# Designing a minibinder for a bacterial ASCH domain

A tyrosine on a β-strand, its ring and backbone both within a binder's reach, marks this site on a bacterial ASCH domain-containing protein. Nonpolar side chains lie nearby, with lysines and arginines around them. The structures and binding effects described here all come from computation and may be mistaken.

The target: MKTIEISREWNFGQNKVLADKLKQLVLNGNKKATTGLYYERKKIPKVGDYKIILDSDEKPSCIIRCTNVEIKPFLEVDYDFIEKEGEGDKDIEEWREKHRKFFNLESDKVKVICEEFEVVSRK

The starting binder, 76 residues long: MEERISLKDFSNILKKEGVPPEVQERIIIEIIWILAERYSIFEPSYDEPLPISAEKALKVLKEAMEIVKKKIEEEQ

At the start, the binder's helix 2 lays Ile28, Ile29, Ile32, Trp33 and Ala36 across the target's strands, near that tyrosine, Tyr50. In the loop that follows, binder Phe42 forms a backbone hydrogen bond with target Ile52, and acidic side chains meet the target's Lys43 and Lys46. Each round mutates the current lead, the best design so far.

## Helix 2 and the loop beyond it

Q: What happens with I29W in helix 2 and D47Q in the loop?

A: The pair scores level with the starting design, which stays. Binder Ile29 touches target Val120, and the larger tryptophan also reaches Tyr50 and Ser121. Neutral Gln47, meanwhile, gives up the aspartate's salt bridge to target Lys46. A gain may offset a loss, or neither may matter much.

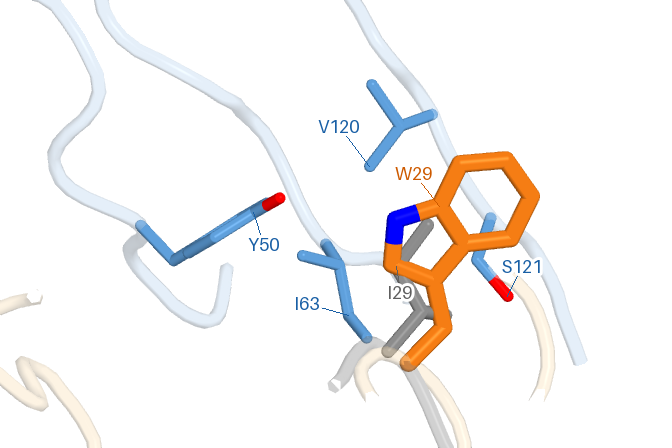
I29W near target Tyr50, Ile63, Val120 and Ser121, with the old side chain gray, the new one orange and target residues blue. In every panel, a dashed line is a polar contact in that particular model; the text goes by what most predictions agree on, which may be fewer bonds.

Q: How does the loop take Y46P?

A: This design scores above the start and becomes the current lead. Binder Tyr46 only grazes target Asp49, and proline brushes Gly48 and Asp49, so contacts explain little. Proline restricts the backbone and may hold the loop in a useful shape.

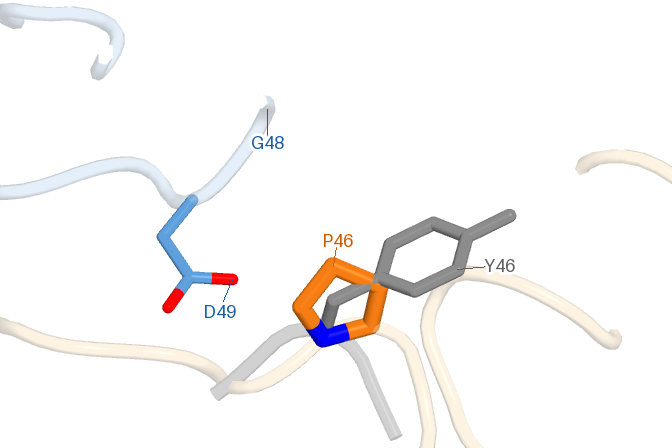
Y46P beside target Gly48 and Asp49.

Q: What does A36T do in helix 2?

A: It is expected to make a much weaker binder and is dropped. Threonine touches target Ile52 and Pro60, as alanine does, but binder Phe42 loses its packing on Ile52. A branched, polar side chain probably crowds a spot that suits a methyl group.

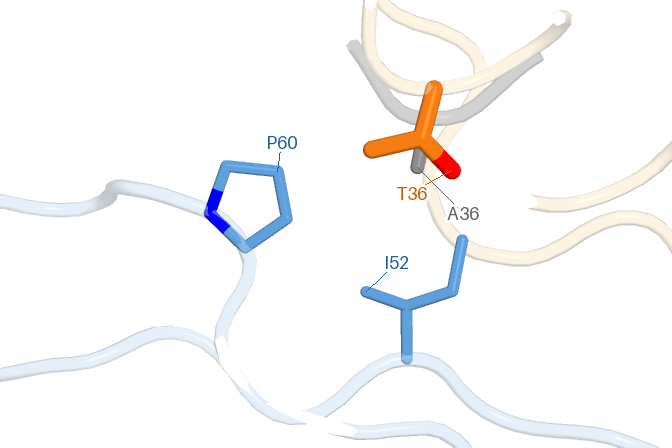
A36T with target Ile52 and Pro60.

Q: And W33L, in the same helix?

A: It scores far below the current lead. Binder Trp33 spreads over the target's Pro60 to Ile63 and Ser121 to Lys123, and hydrogen-bonds to Ser121. With leucine, no reliable binding arrangement emerges. The likely reason is that leucine supplies neither the broad ring nor its hydrogen-bond donor, so tryptophan stays.

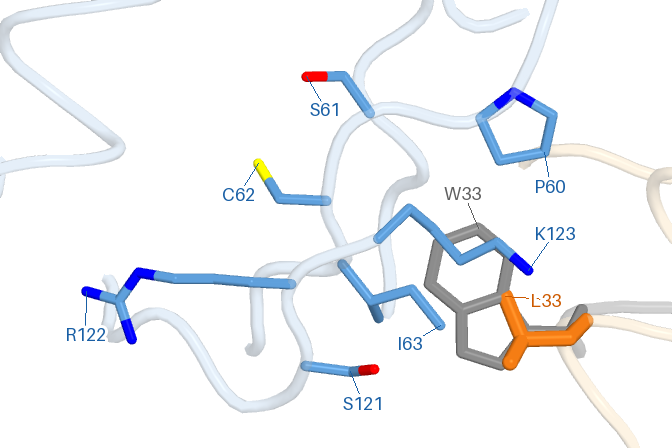
W33L among target Pro60, Ser61, Cys62, Ile63, Ser121, Arg122 and Lys123.

Q: What comes of shortening a helix 2 acid with E37D?

A: The design scores about the same, and the current lead stands. Both glutamate and aspartate form a salt bridge with target Lys123, whose flexible side chain can presumably meet either length.

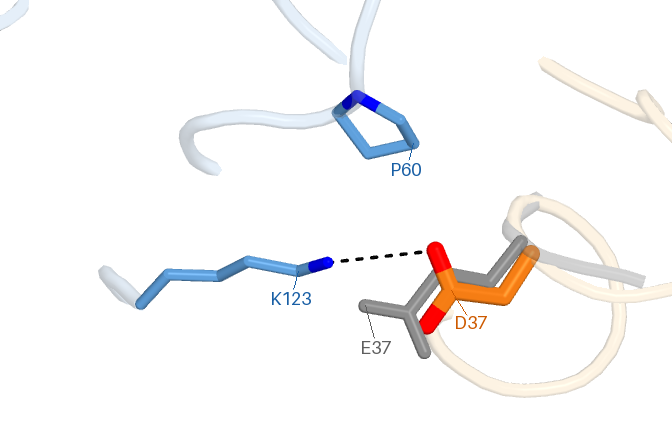
E37D near target Pro60 and Lys123.

Q: How do I32L and A36M fare together in helix 2?

A: They score far below the current lead and are discarded. Binder Ile32 normally rests on target Tyr50, Ile52 and Ile63, with Ala36 against Ile52 and Pro60, but the mutant cannot be placed with confidence. Crowding at position 36 would fit the threonine result, although the reshaped side chain at 32 may also contribute.

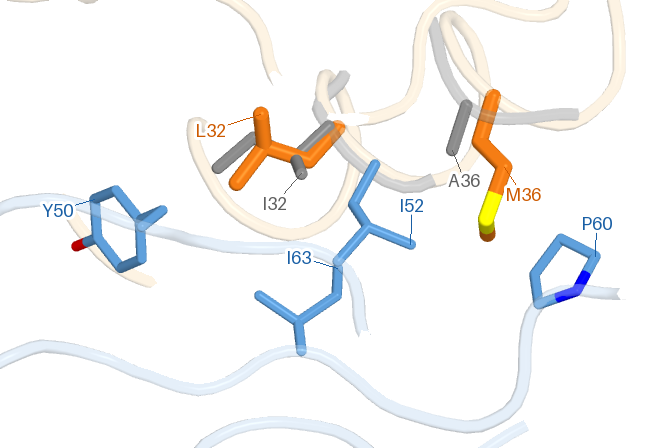
I32L and A36M with target Tyr50, Ile52, Pro60 and Ile63.

## Helix 1 and the rest of the binding face

Q: What is the effect of L7F in helix 1?

A: It scores on a par with the current lead and is not kept. Binder Leu7 skims target Tyr50, whereas phenylalanine packs on target Ile4. Binder Glu25 gains a hydrogen bond to Tyr50 and Phe42 gains packing on Pro60, but the Phe42 backbone bond and the Asp47 salt bridge disappear. These exchanges seem to balance.

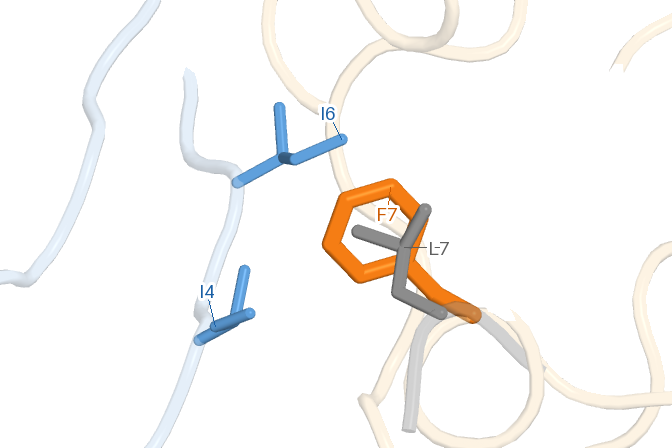
L7F near target Ile4 and Ile6, with the old binder laid onto the new pose.

Q: What follows from P44I in the loop?

A: The mutant is expected to be a stronger binder and takes over as the current lead. Binder Pro44 hardly meets target Tyr50. Isoleucine packs on target Ile6 and forms a backbone hydrogen bond with it, plausibly helped by the backbone NH that proline lacks.

The whole binder shifts, too. Its Leu7 reaches Ile6 and its Glu25 packs on and hydrogen-bonds to Tyr50, while its Ala36 and Phe42 leave target Ile52. The gain may therefore reflect the new arrangement as a whole.

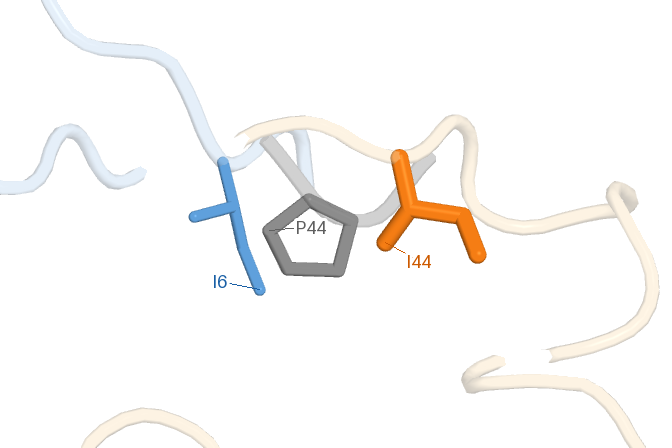
P44I at target Ile6, with the old binder laid onto the new pose.

Q: What about I32H in helix 2 with F42Y in the loop?

A: The pair scores below the current lead and is set aside. Binder Ile32 covers target Ile6, Tyr50, Ile52 and Ile63, while the more polar histidine keeps only Tyr50. The binder moves again: position 42 switches its backbone bond from target Ser7 to Ile52, and binder Leu7 and Glu25 lose their recent gains. Poorer nonpolar packing at 32 is a plausible cause, but this round cannot separate the mutations.

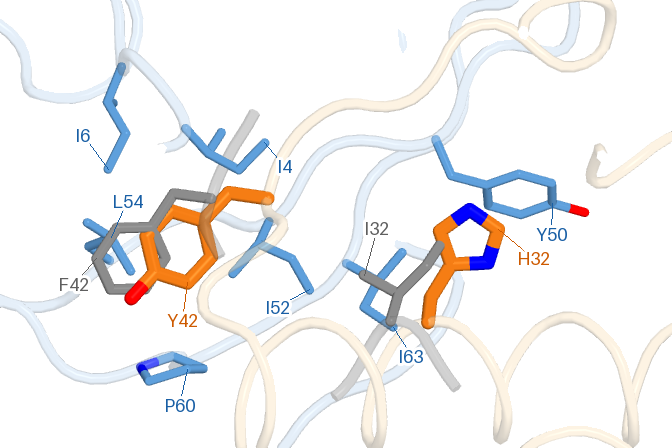
I32H and F42Y among target Ile4, Ile6, Tyr50, Ile52, Leu54, Pro60 and Ile63.

Q: Where do S11W in helix 1 and S45L in the loop leave the design?

A: It is expected to be a weaker binder, so neither is kept. Binder Ser11 grazes target Met1, and tryptophan packs on Lys2 instead. Leucine has no hydroxyl to maintain Ser45's hydrogen bond with target Lys43. The binder's Phe42, Glu43 and Pro46 also lose packing on the target's Arg8, Ser7 and Ile4, respectively, which suggests a disturbed loop.

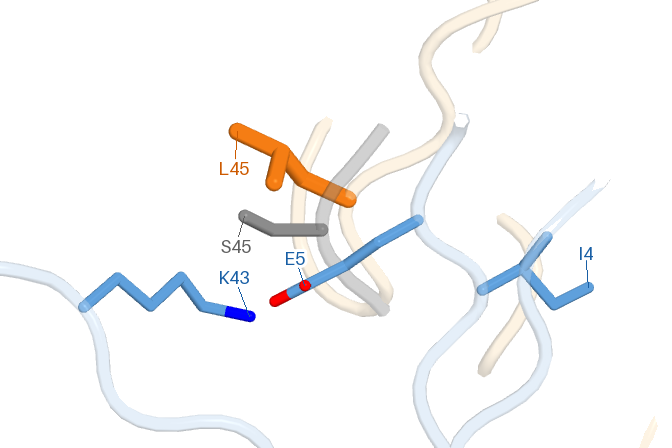
S45L near target Ile4, Glu5 and Lys43.

Q: How does K15A in helix 1 compare?

A: It scores about even with the current lead, which remains. Binder Lys15 makes only glancing contact with target Met1, and alanine makes no lasting contact, so there is apparently little to lose.

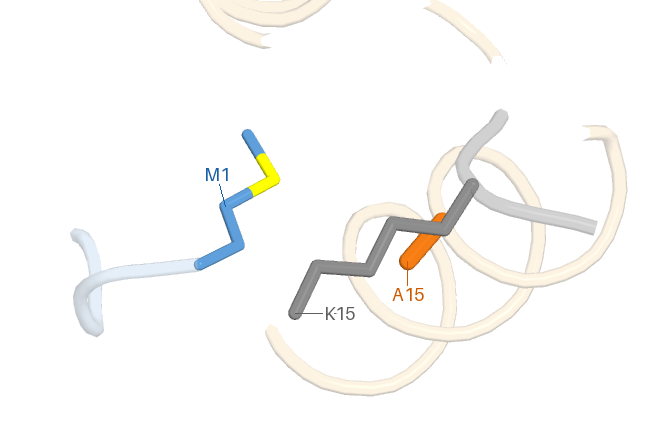
K15A near target Met1.

Q: What does I28V change in helix 2?

A: It scores much the same and is not adopted. Binder Ile28 packs on target Met1 and Ile4, and the shorter valine retains Ile4. The contact with the target's chain end seems dispensable.

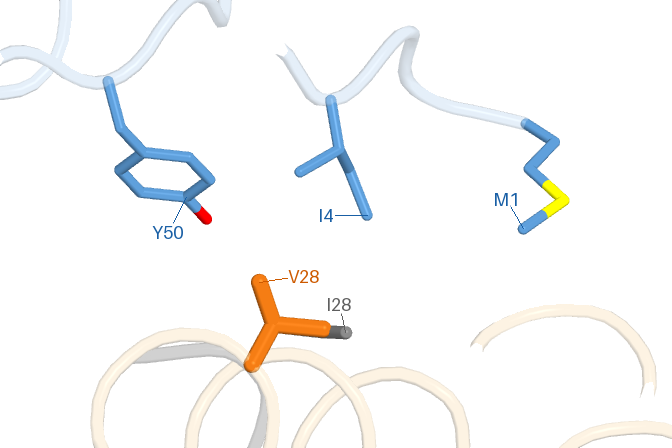
I28V with target Met1, Ile4 and Tyr50.

## The loop and both ends of helix 2

Q: What do E37Y in helix 2 and I44V in the loop do together?

A: They score above the current lead, and both are carried forward. Binder position 37 trades its salt bridge with target Lys123 for a ring that packs on Pro60 and a hydrogen bond to that residue's backbone. Position 44 moves its backbone bond from target Ile6 to Tyr50.

The binder shifts back toward its early contacts: Leu7 packs on Tyr50, and Ala36 and Phe42 return to target Ile52, though Glu25 leaves Tyr50. The loop now pairs with the target strand through both Phe42 and Val44, which may underlie the gain. Neither mutation can be credited alone.

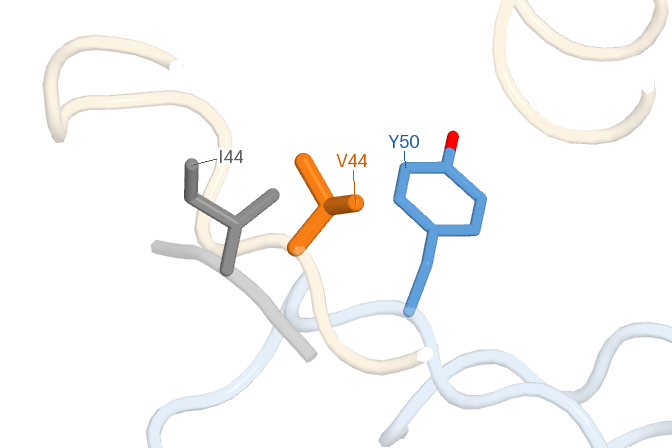
I44V beside target Tyr50, with the old binder laid onto the new pose.

Q: How does the loop mutation F42Y fare alone?

A: It scores level with the current lead, so phenylalanine stays. Either ring packs on target Ile52 and Leu54, and the backbone bond to Ile52 persists. The added hydroxyl appears harmless here, which hints that histidine was the liability in the earlier pair, although that lead sat differently.

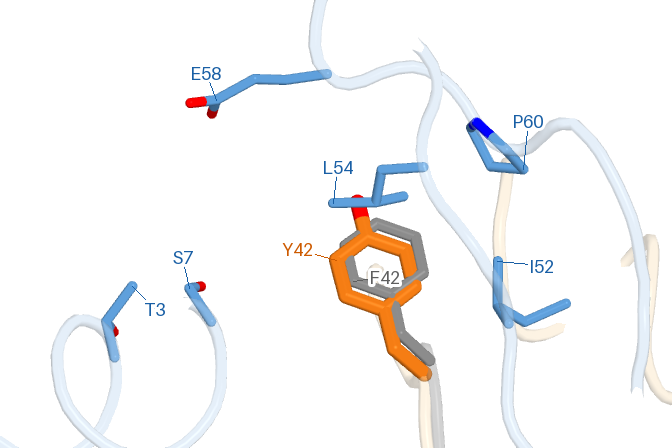
F42Y with target residues including Ile52, Leu54 and Pro60.

Q: And V44L, further along the loop?

A: The design is expected to bind about as well, and valine is retained. Leucine keeps the backbone bond to target Tyr50, and binder Ile32 picks up packing on target Ile52. A bond made by the main chain can plausibly tolerate either side chain.

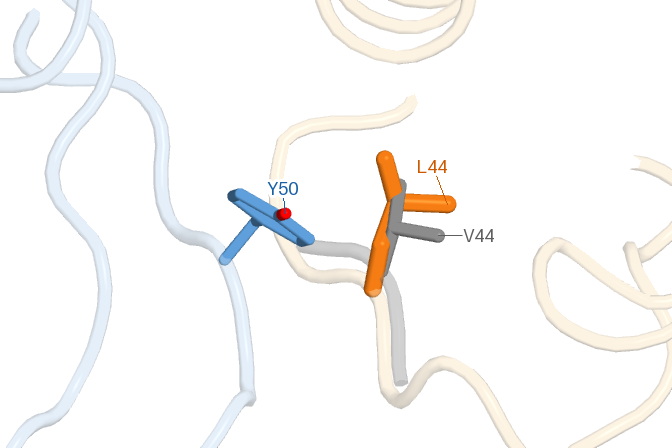
V44L beside target Tyr50.

Q: What is the result of E25D, early in helix 2?

A: It scores about the same, leaving the current lead in place. Binder Glu25 forms a salt bridge with target Arg65, which the shorter aspartate does not hold. This bridge seems to add little, as is common for charge pairs near water.

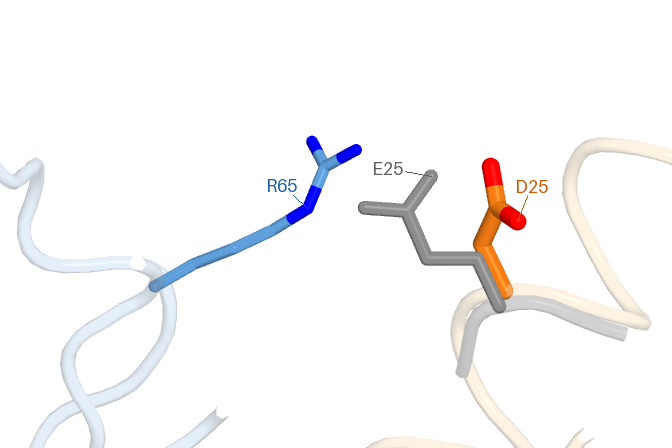
E25D near target Arg65.

Q: What if E25D and F42Y are combined?

A: Together they score on a par with the current lead and are not kept. The bridge to target Arg65 goes again, binder Tyr42 preserves the contacts with target Ile52 and Leu54, and binder Tyr37 adds packing on target Lys123. The result agrees with each single mutation.

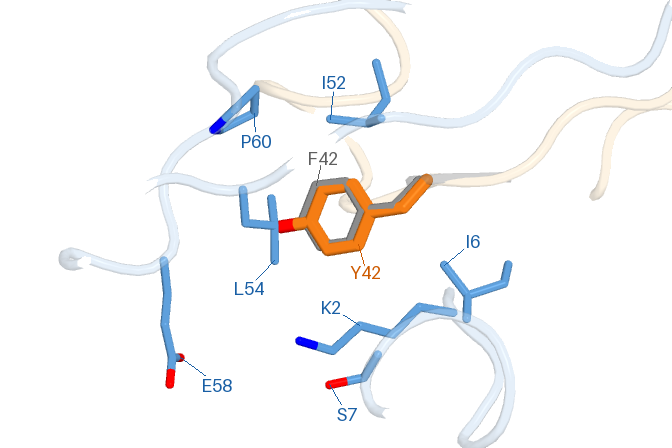
F42Y with target residues including Ile6, Ile52, Leu54 and Pro60.

Q: How does the design respond to W33F in helix 2 and F42M in the loop?

A: It is expected to be a far weaker binder, and both are rejected. Phenylalanine covers part of binder Trp33's footprint but loses target Ser61, Arg122 and the hydrogen bond to Ser121. Met42 keeps the contacts with target Ile52 and Leu54. Given the leucine result, position 33 is the likelier cause, though methionine is not tested alone.

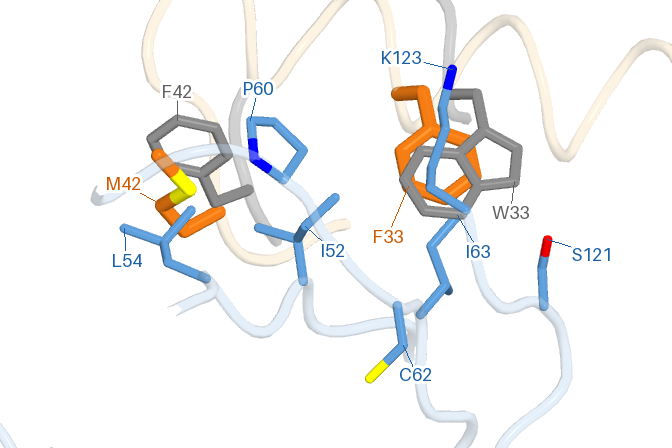
W33F and F42M with target Ile52, Leu54, Pro60, Cys62, Ile63, Ser121 and Lys123.

Q: What do E43A and P46G do to the loop?

A: This pair scores far below the current lead and is dropped. Binder Glu43 packs on target Lys51, and Pro46 on Gly48 and Tyr50, but neither smaller replacement holds a contact. Binder Trp33 also slips off target Ser61. Glycine may loosen a loop that proline stiffens, although the loss of glutamate could matter too.

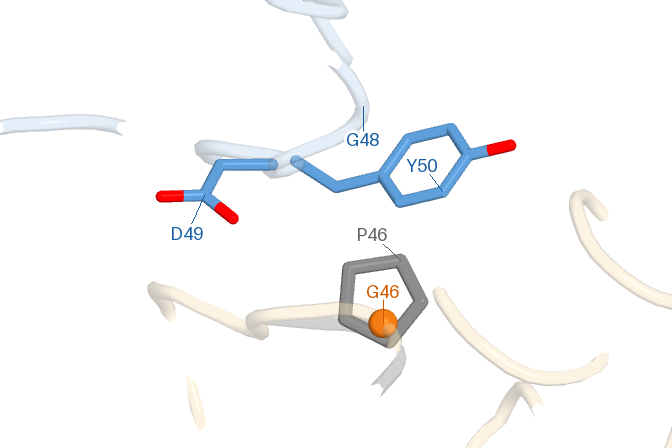
P46G near target Gly48, Asp49 and Tyr50.

## What this target wants

The best design overall carries E37Y, P44V and Y46P. It scores far above the start, and its interface is predicted with confidence.

Its sequence: MEERISLKDFSNILKKEGVPPEVQERIIIEIIWILAYRYSIFEVSPDEPLPISAEKALKVLKEAMEIVKKKIEEEQ

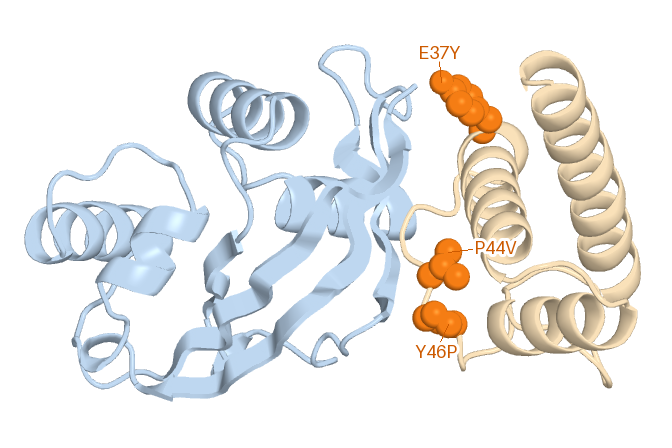
The whole final complex, with the target pale blue, the binder pale orange and side chains that differ from the start as orange spheres.

On helix 2, the predictions favor tryptophan at 33, covering the target from Pro60 to Ile63 and hydrogen-bonding to Ser121. Beside it they favor small alanine at 36 and isoleucine at 32, over target Tyr50 and Ile63. Tyrosine at 37 fits against target Pro60, though its benefit is seen only alongside Val44.

In the binder's loop, they favor backbone pairing with target Tyr50 and Ile52, using phenylalanine or tyrosine at 42 and valine or leucine at 44, followed by proline at 46. Binder Glu43 and Ser45 are prudent to keep, while Lys15 and the Glu25 salt bridge appear optional.

The predictions argue against shrinking binder residue 33, enlarging 36 or restoring proline at 44. Histidine at 32 and glycine at 46 are also suspect, although each is tested only in a pair.